Mutating a minibinder against a MarR family regulator

The target is a MarR family transcriptional regulator from Cyanobacteriota.

Target sequence: MSTDQLFVNAPNPEDFAGFLIWQLSNKWEKYVNQQLKEFNTSQGECFHLISILQLSARLREVTQVDIARVTGGSMMNTSKILKSLEKKQWVTRKTASDPRAKKVEITEAGIAIAKDTAMVLGKANEAFFGENHTKELIAVLQEINQNHS

Starting binder sequence: SLSDILSSFRSQLDDLFESLDKSGGDLEKLEKIREKFEELQRAFEEFVAEYPGSGESSDEELEDDIRNLRVAMEYLEIQLDVLIESARRRLQ

Here is the predicted structure of the unmutated complex.
Amino acid sequence: MSTDQLFVNAPNPEDFAGFLIWQLSNKWEKYVNQQLKEFNTSQGECFHLISILQLSARLREVTQVDIARVTGGSMMNTSKILKSLEKKQWVTRKTASDPRAKKVEITEAGIAIAKDTAMVLGKANEAFFGENHTKELIAVLQEINQNHS
Amino acid sequence: SLSDILSSFRSQLDDLFESLDKSGGDLEKLEKIREKFEELQRAFEEFVAEYPGSGESSDEELEDDIRNLRVAMEYLEIQLDVLIESARRRLQ
Repeated sequence: MSTDQLFVNAPNPEDFAGFLIWQLSNKWEKYVNQQLKEFNTSQGECFHLISILQLSARLREVTQVDIARVTGGSMMNTSKILKSLEKKQWVTRKTASDPRAKKVEITEAGIAIAKDTAMVLGKANEAFFGENHTKELIAVLQEINQNHS
Repeated sequence: SLSDILSSFRSQLDDLFESLDKSGGDLEKLEKIREKFEELQRAFEEFVAEYPGSGESSDEELEDDIRNLRVAMEYLEIQLDVLIESARRRLQ
């Protein structure tokens, strides 16, 4: 019937959610970063900017730890992105109430680029994921994400 | 008082965020939220224009409160713009 390789019954890597997330993350990043080329920025920088905006609406002071917690990124990667955003003058870092920490504040230029890139990202999201599947996909991803906060 | 005025802006903005959360992406609801937001934004900009410490803070805590409110309004505006554009595309 079939060989010991069990090609008939062999699992497809794309049946594993972790592989699929990894594969789609690569494809999505490539797609969206192409759309962001004209802004001299990346998905990572844009998502950090919008995260800083969202945190700034809720907290008097926003720190690197707060940002890393929301984005799910490492402290090292978060620091690297914040340095890039600061060099572009899209954020500033100032001494926080705790002198061992720095607070992160978005600038007017950062807000302007966040507005423009949010529109680009919204359109790219619809093109890449399709309108009819977005609500169900988001709900499932949100549930999984909440379980791993 | 200034504290009462800022508290009123904050309360109205909180109500708009709640409305946005409950909108389900519905275009008509989103456009009503935008109308209320635009009224709030105009009132806030008038308040900021009349604030005598603008540009040179004599009350750092007040300036921080104004800045935080402005950032929250910018965040809501971004959310509204993206969601309304998306909703309009679905109807075309």

Every binding outcome here rests on predicted structures, so structures and outcomes alike are computed, not measured.

Is binding preserved in the A72F variant, which enlarges a residue of the binder's third helix that rests on target Ala57? Yes, predicted binding is essentially preserved. Phe72 still meets only Ala57, so the ring seems to add little. The starting design remains the parent, the design on which variants are built.

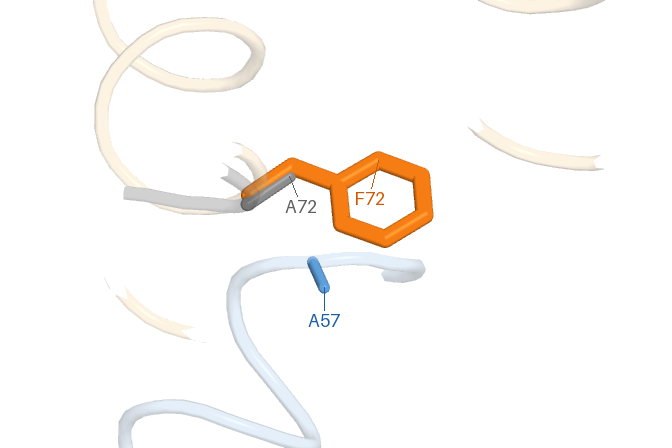
A72F beside target Ala57, with the old side chain gray, the new one orange and target residues blue. The close-ups each come from a single predicted structure, whose polar contacts are dashed; the discussion ignores those that don't recur across predictions.

Does E85K, which reverses a binder charge lying against target Met119, leave binding better or worse than the parent's? Neither; predicted binding looks about equal, and Glu85 stays. Lysine keeps the Met119 contact, suggesting that charge matters little here.

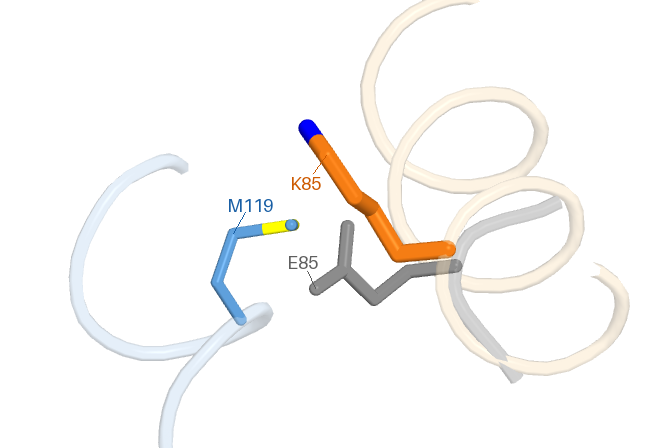
E85K beside target Met119.

Binder Arg70 has no consistent partner, Ile78 nestles against target Ile50, Ala114 and Lys115, and binder Arg89 touches target Lys123 and pairs with Glu126. Do R70Y, I78K and R89Y together improve or spoil binding? They are predicted to spoil it badly and are dropped. No reliable bound arrangement emerges. Burying lysine near target Lys115 is a plausible cause, but the mutations cannot be separated.

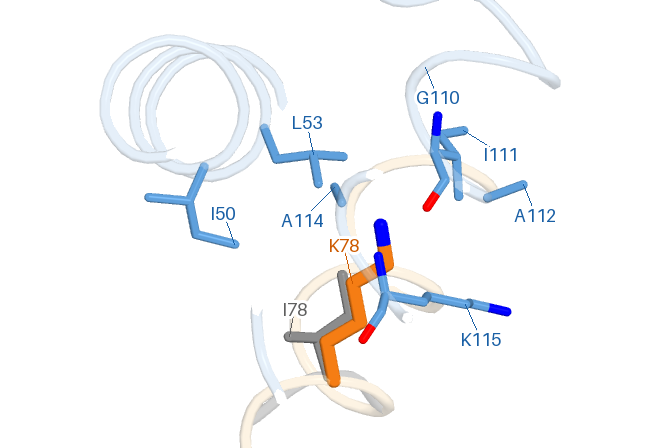
I78K overlaid on the parent's pose, with target Ile50, Ala114 and Lys115.

What is the consequence of E74A, where the binder's glutamate touches target Ile111 and forms a salt bridge with Lys115? Predicted binding is enhanced, and this variant becomes the parent. Ala74 keeps the Ile111 contact, while binder Asp81 now pairs with Lys115. With binder Glu77 also serving that lysine, Glu74 may have been a surplus charge beside a nonpolar surface.

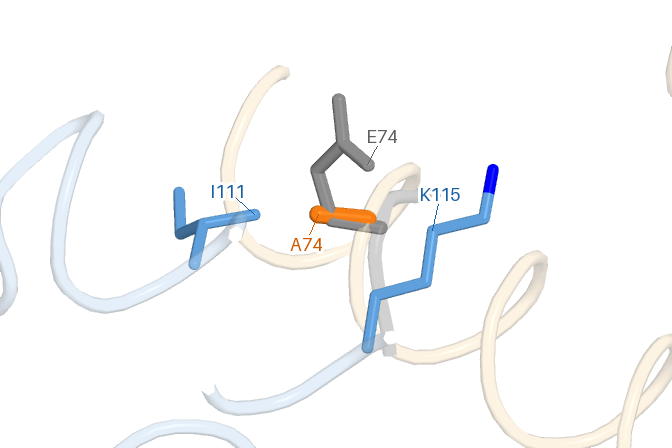
E74A with target Ile111 and Lys115.

Binder Glu61 grazes target Arg60, Asp81 pairs with target Lys115, and Glu85 touches target Met119. Is binding preserved with E61K, D81I and E85A? No, predicted binding is reduced, and the parent stands. Lys61 has no lasting contact, and Ile81 and Ala85 both meet Met119. Binder Ile78 loses target Ile50, and binder Val82 loses Met119. Removing acids near target Arg60 and Lys115 may contribute, as may the shifted packing.

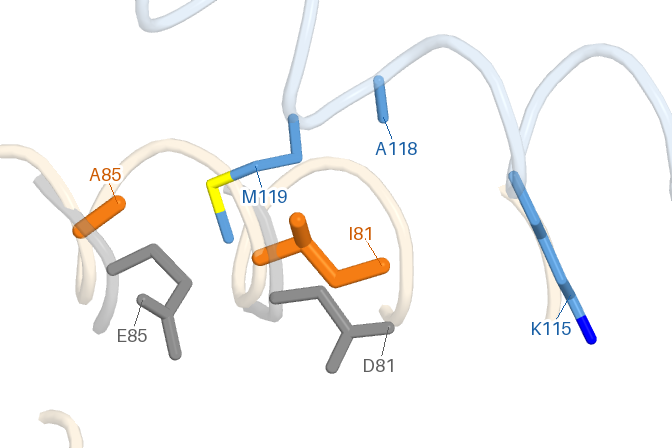
D81I and E85A with target Lys115, Ala118 and Met119.

Binder Asp64 just brushes target Arg60. Does the D64Q variant bind the target better or worse than the parent? Neither, by prediction, so it is not adopted. Gln64 only skims target Arg60 and Glu105, apparently gaining no firm hold. Binder Arg67 loses its packing against Glu105, and binder Ile78 parts from target Ile50.

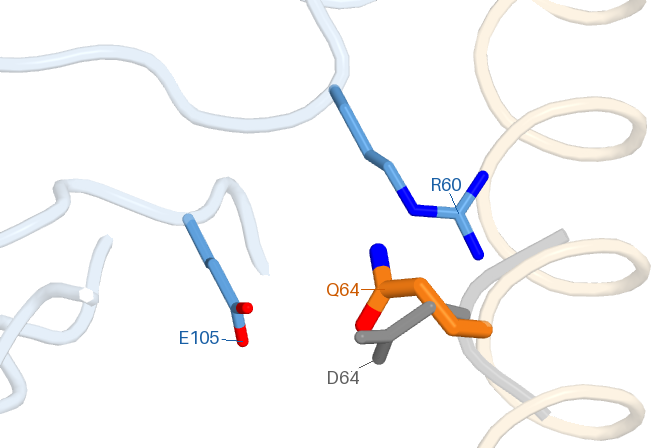
D64Q with target Arg60 and Glu105.

Binder Ile78 sits against target Ile50, Ala114 and Lys115, Val82 against target Ala118 and Met119, and Arg89 against target Lys123 and Glu126. Do I78L, V82I and R89Q tend to help or harm binding? They greatly harm predicted binding and are discarded. Leu78 meets only Lys115 and Ala118, Ile82 loses Met119, and Gln89 gives up the Glu126 salt bridge. The binder's Asp81 salt bridge also goes. Poorer fit and lost charge pairing could both be responsible.

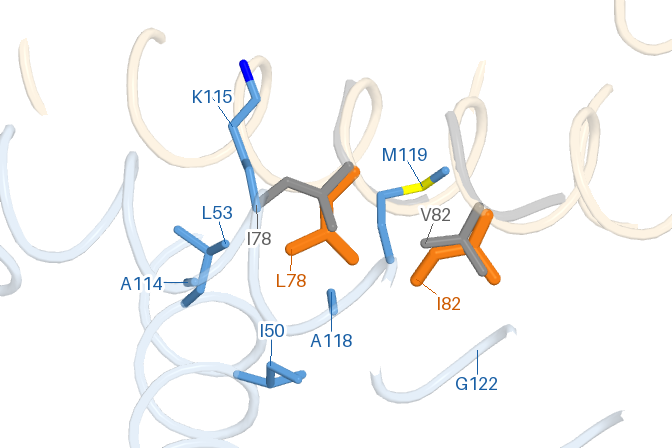
I78L and V82I with target Ile50, Ala114, Lys115, Ala118 and Met119.

What follows from E77Q, I78E and E85Y, which replace the binder's glutamate paired with target Lys115, its isoleucine against target Ile50, Ala114 and Lys115, and its glutamate on target Met119? Predicted binding falls sharply, so the parent is kept. Gln77 hardly reaches Lys115, and Glu78 hydrogen-bonds to that lysine's backbone but leaves Ile50. Tyr85 extends to target Lys123 and Glu126. A charge in a nonpolar site and lost salt bridges to Lys115 probably outweigh the added contacts.

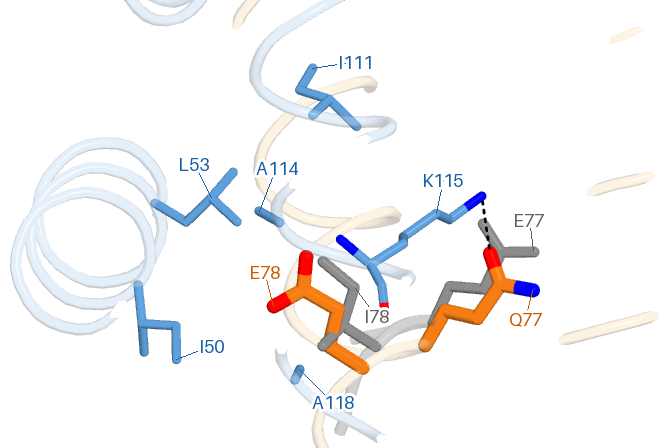
I78E and E77Q with target Ile50, Ala114, Lys115 and Ala118.

Binder Phe9 and Ile33, in the first and second helices, lack stable target contacts, while Arg67 pairs with target Glu105 but lies near the target's positive Lys103. Is binding preserved with F9L, I33V and R67Y? It is predicted to be preserved and improved, and all three enter the parent. Tyr67 lies against target Glu105 and Ile106 and hydrogen-bonds to the Ile106 backbone. Binder Val71 also reaches Ile106, although binder Asp81 loses its salt bridge. R67Y is the likeliest contributor, perhaps also by relieving repulsion, but it is not tested alone.

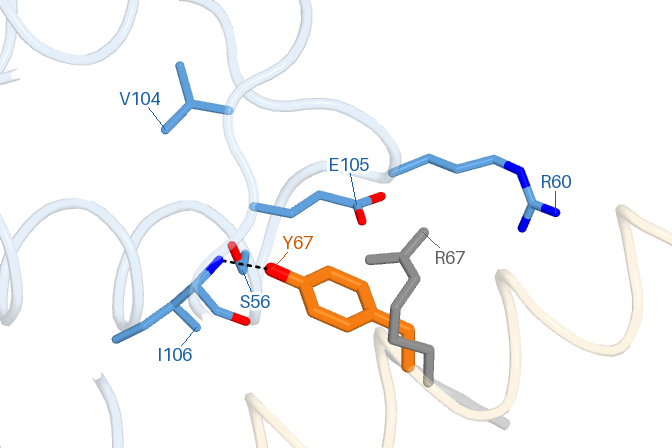
R67Y with target Val104, Glu105 and Ile106.

Binder Asp64 now sits close to the like charge of target Glu105. Does D64Q leave binding better or worse than this parent's? Better, by prediction, and it is carried forward. Gln64 rests on target Arg60 and hydrogen-bonds to its backbone and to target Lys103. Binder Asn68 gains hydrogen bonds to the backbone of target Ser56, Leu59 and Arg60. The same mutation was neutral earlier, so its value appears to depend on its surroundings, probably including binder Tyr67.

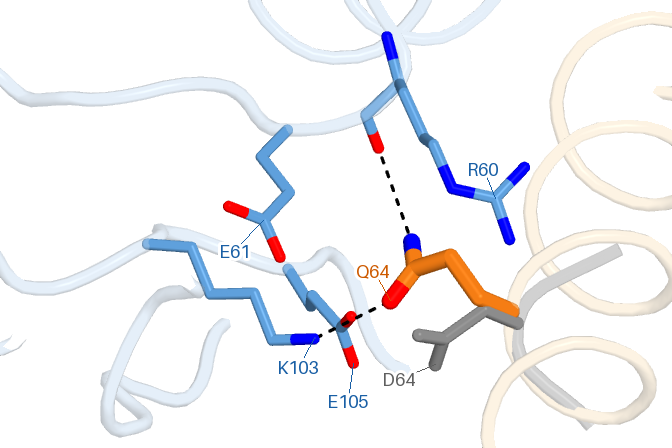
D64Q with target Arg60, Glu61, Lys103 and Glu105.

Does P52E, at a binder loop residue with no regular target partner, improve or spoil binding? It is predicted to do neither and is left out. Glu52 likewise finds no partner, which probably explains the indifference.

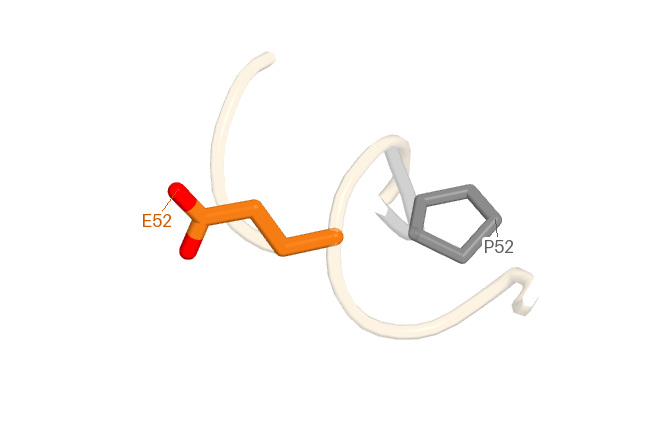
P52E, with no target residue near enough to draw.

What is the effect of L83N, at a residue of the binder's third helix that does not engage the target? Computed binding is essentially unaltered, and Leu83 stays. Asn83 also remains outside the interface.

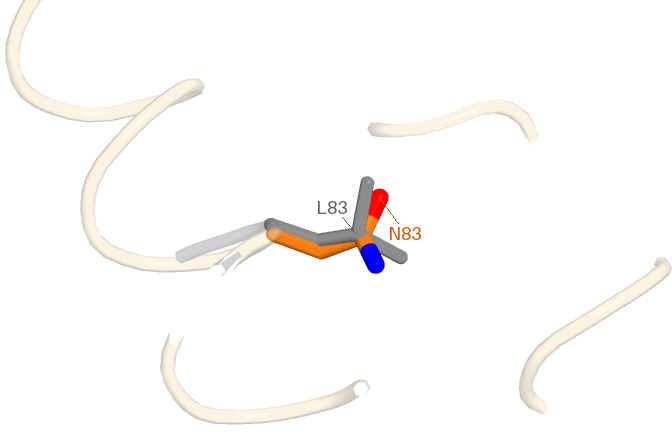
L83N, with no target residue within drawing range.

Binder Asp65 and Glu77 form salt bridges with target Arg60 and Lys115 respectively, and binder Ile78 meets target Ile50, Ala114 and Lys115. Is binding preserved with D65L, E77S and I78L? No, modelled binding is reduced, and none is kept. Leu65 loses Arg60, Ser77 offers Lys115 only a hydrogen bond, and Leu78 trades Ile50 for target Ala118. The lost salt bridges and altered packing may share the blame.

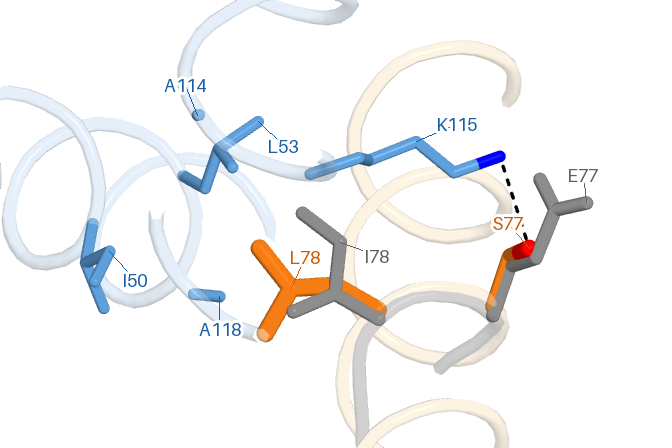
I78L and E77S with target Ile50, Ala114, Lys115 and Ala118.

Binder Glu61 holds target Arg60 through a salt bridge and a backbone hydrogen bond. Is binding better or worse with E61D? Predicted binding looks about equal, so the parent stands. Asp61 keeps both interactions, suggesting that either acid can reach.

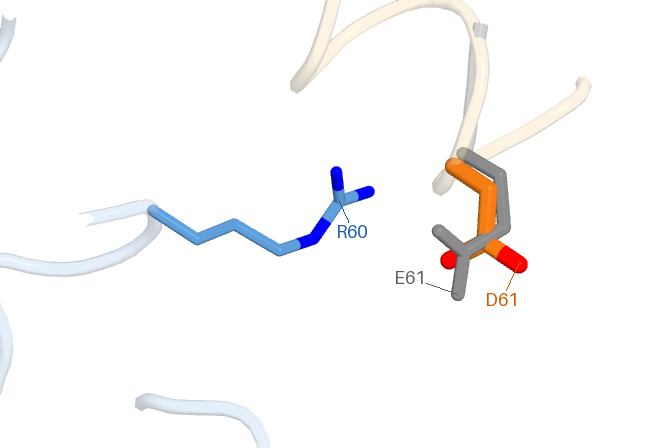
E61D beside target Arg60.

Does V71L, where the binder's valine fits against target Leu53, Ser56 and Ile106, tend to improve or spoil binding? It tends to spoil predicted binding, and Val71 is retained. Leu71 keeps those partners and adds target Ile111, but binder Ala74 loses its own contact with Ile111. The longer side chain may crowd a snug site.

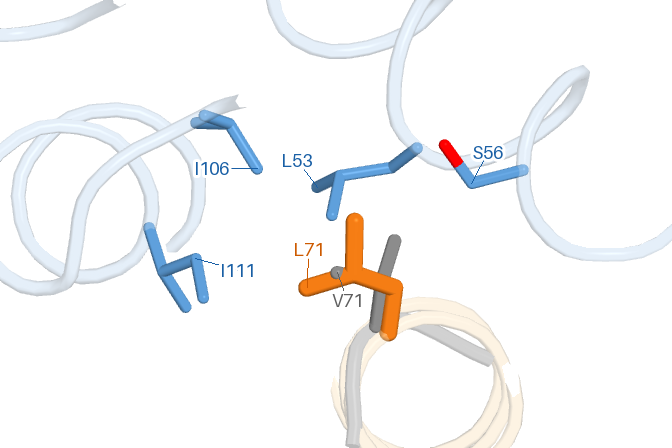
V71L with target Leu53, Ser56, Ile106 and Ile111.

What happens with S86A, which removes a binder hydroxyl hydrogen-bonded to target Glu126? Predicted binding is about the same, and Ser86 stays. Ala86 scarcely reaches Glu126, so that hydrogen bond seems dispensable.

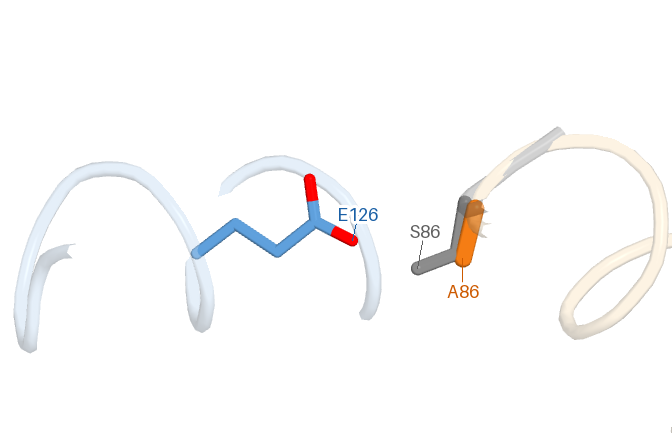
S86A beside target Glu126.

Is binding preserved when E85D shortens the binder side chain lying on target Met119? Yes, it is essentially preserved in the prediction, and the parent is unchanged. Asp85 still touches Met119, as lysine did, pointing to a tolerant position.

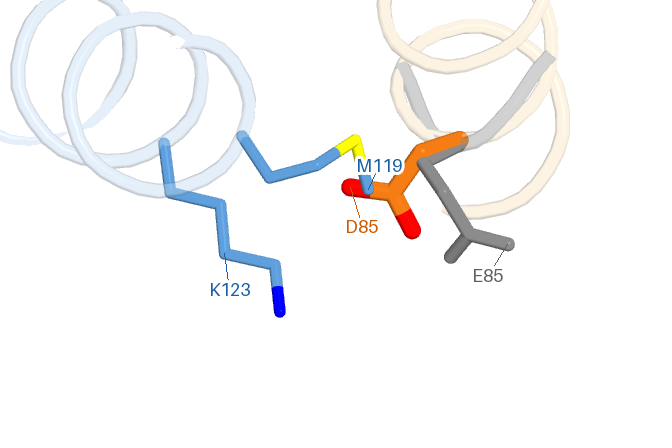
E85D with target Met119 and Lys123.

Does I78A, which trims the binder side chain set against target Ile50, Ala114 and Lys115, leave binding better or worse? Worse, as computed, so Ile78 stays. Ala78 only grazes target Lys115 and Ala118. This lone mutation isolates the position and suggests that isoleucine's bulk is needed to fill the site.

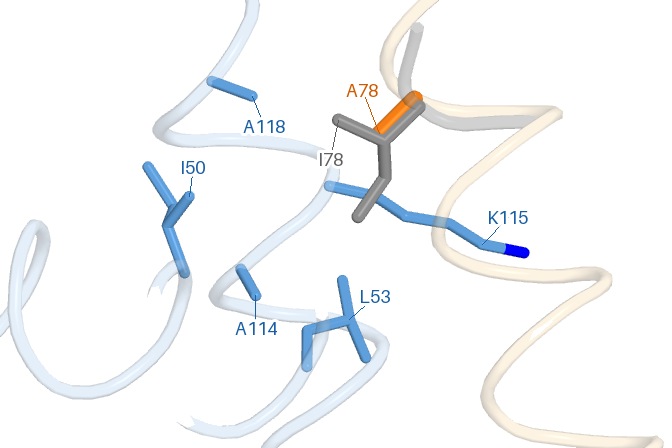
I78A with target Ile50, Leu53, Ala114, Lys115 and Ala118.

The best design overall carries F9L, I33V, D64Q, R67Y and E74A, and is predicted to bind far better than the starting binder.

Final binder sequence: SLSDILSSLRSQLDDLFESLDKSGGDLEKLEKVREKFEELQRAFEEFVAEYPGSGESSDEELEQDIYNLRVAMAYLEIQLDVLIESARRRLQ

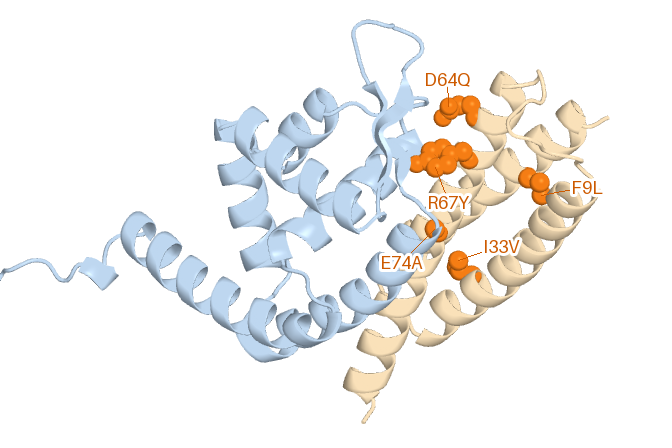
The whole final complex, with the target pale blue, the binder pale orange and the mutated side chains as orange spheres.

Against this target, the predictions favor a third helix with closely fitted nonpolar side chains: Val71 against target Leu53, Ser56 and Ile106, a small Ala74 against target Ile111, and Ile78 against target Ile50, Ala114 and Lys115. Binder Tyr75 and Val82 extend that face. Near the target's Arg60 loop and neighboring strand, they favor neutral hydrogen-bonding residues, with binder Gln64 alongside Tyr67 and Asn68. The best design also keeps acids at binder positions 61 and 65 for target Arg60 and at 77 for target Lys115, plus Arg89 for target Glu126, though none of these charges is removed alone.

Binder positions 52, 72, 83, 85 and 86 tolerate the single mutations tried, without predicted gain. The predictions disfavor leucine at 71, alanine at 78, and combinations that strip away salt bridges, including those that also put a charge or leucine at 78.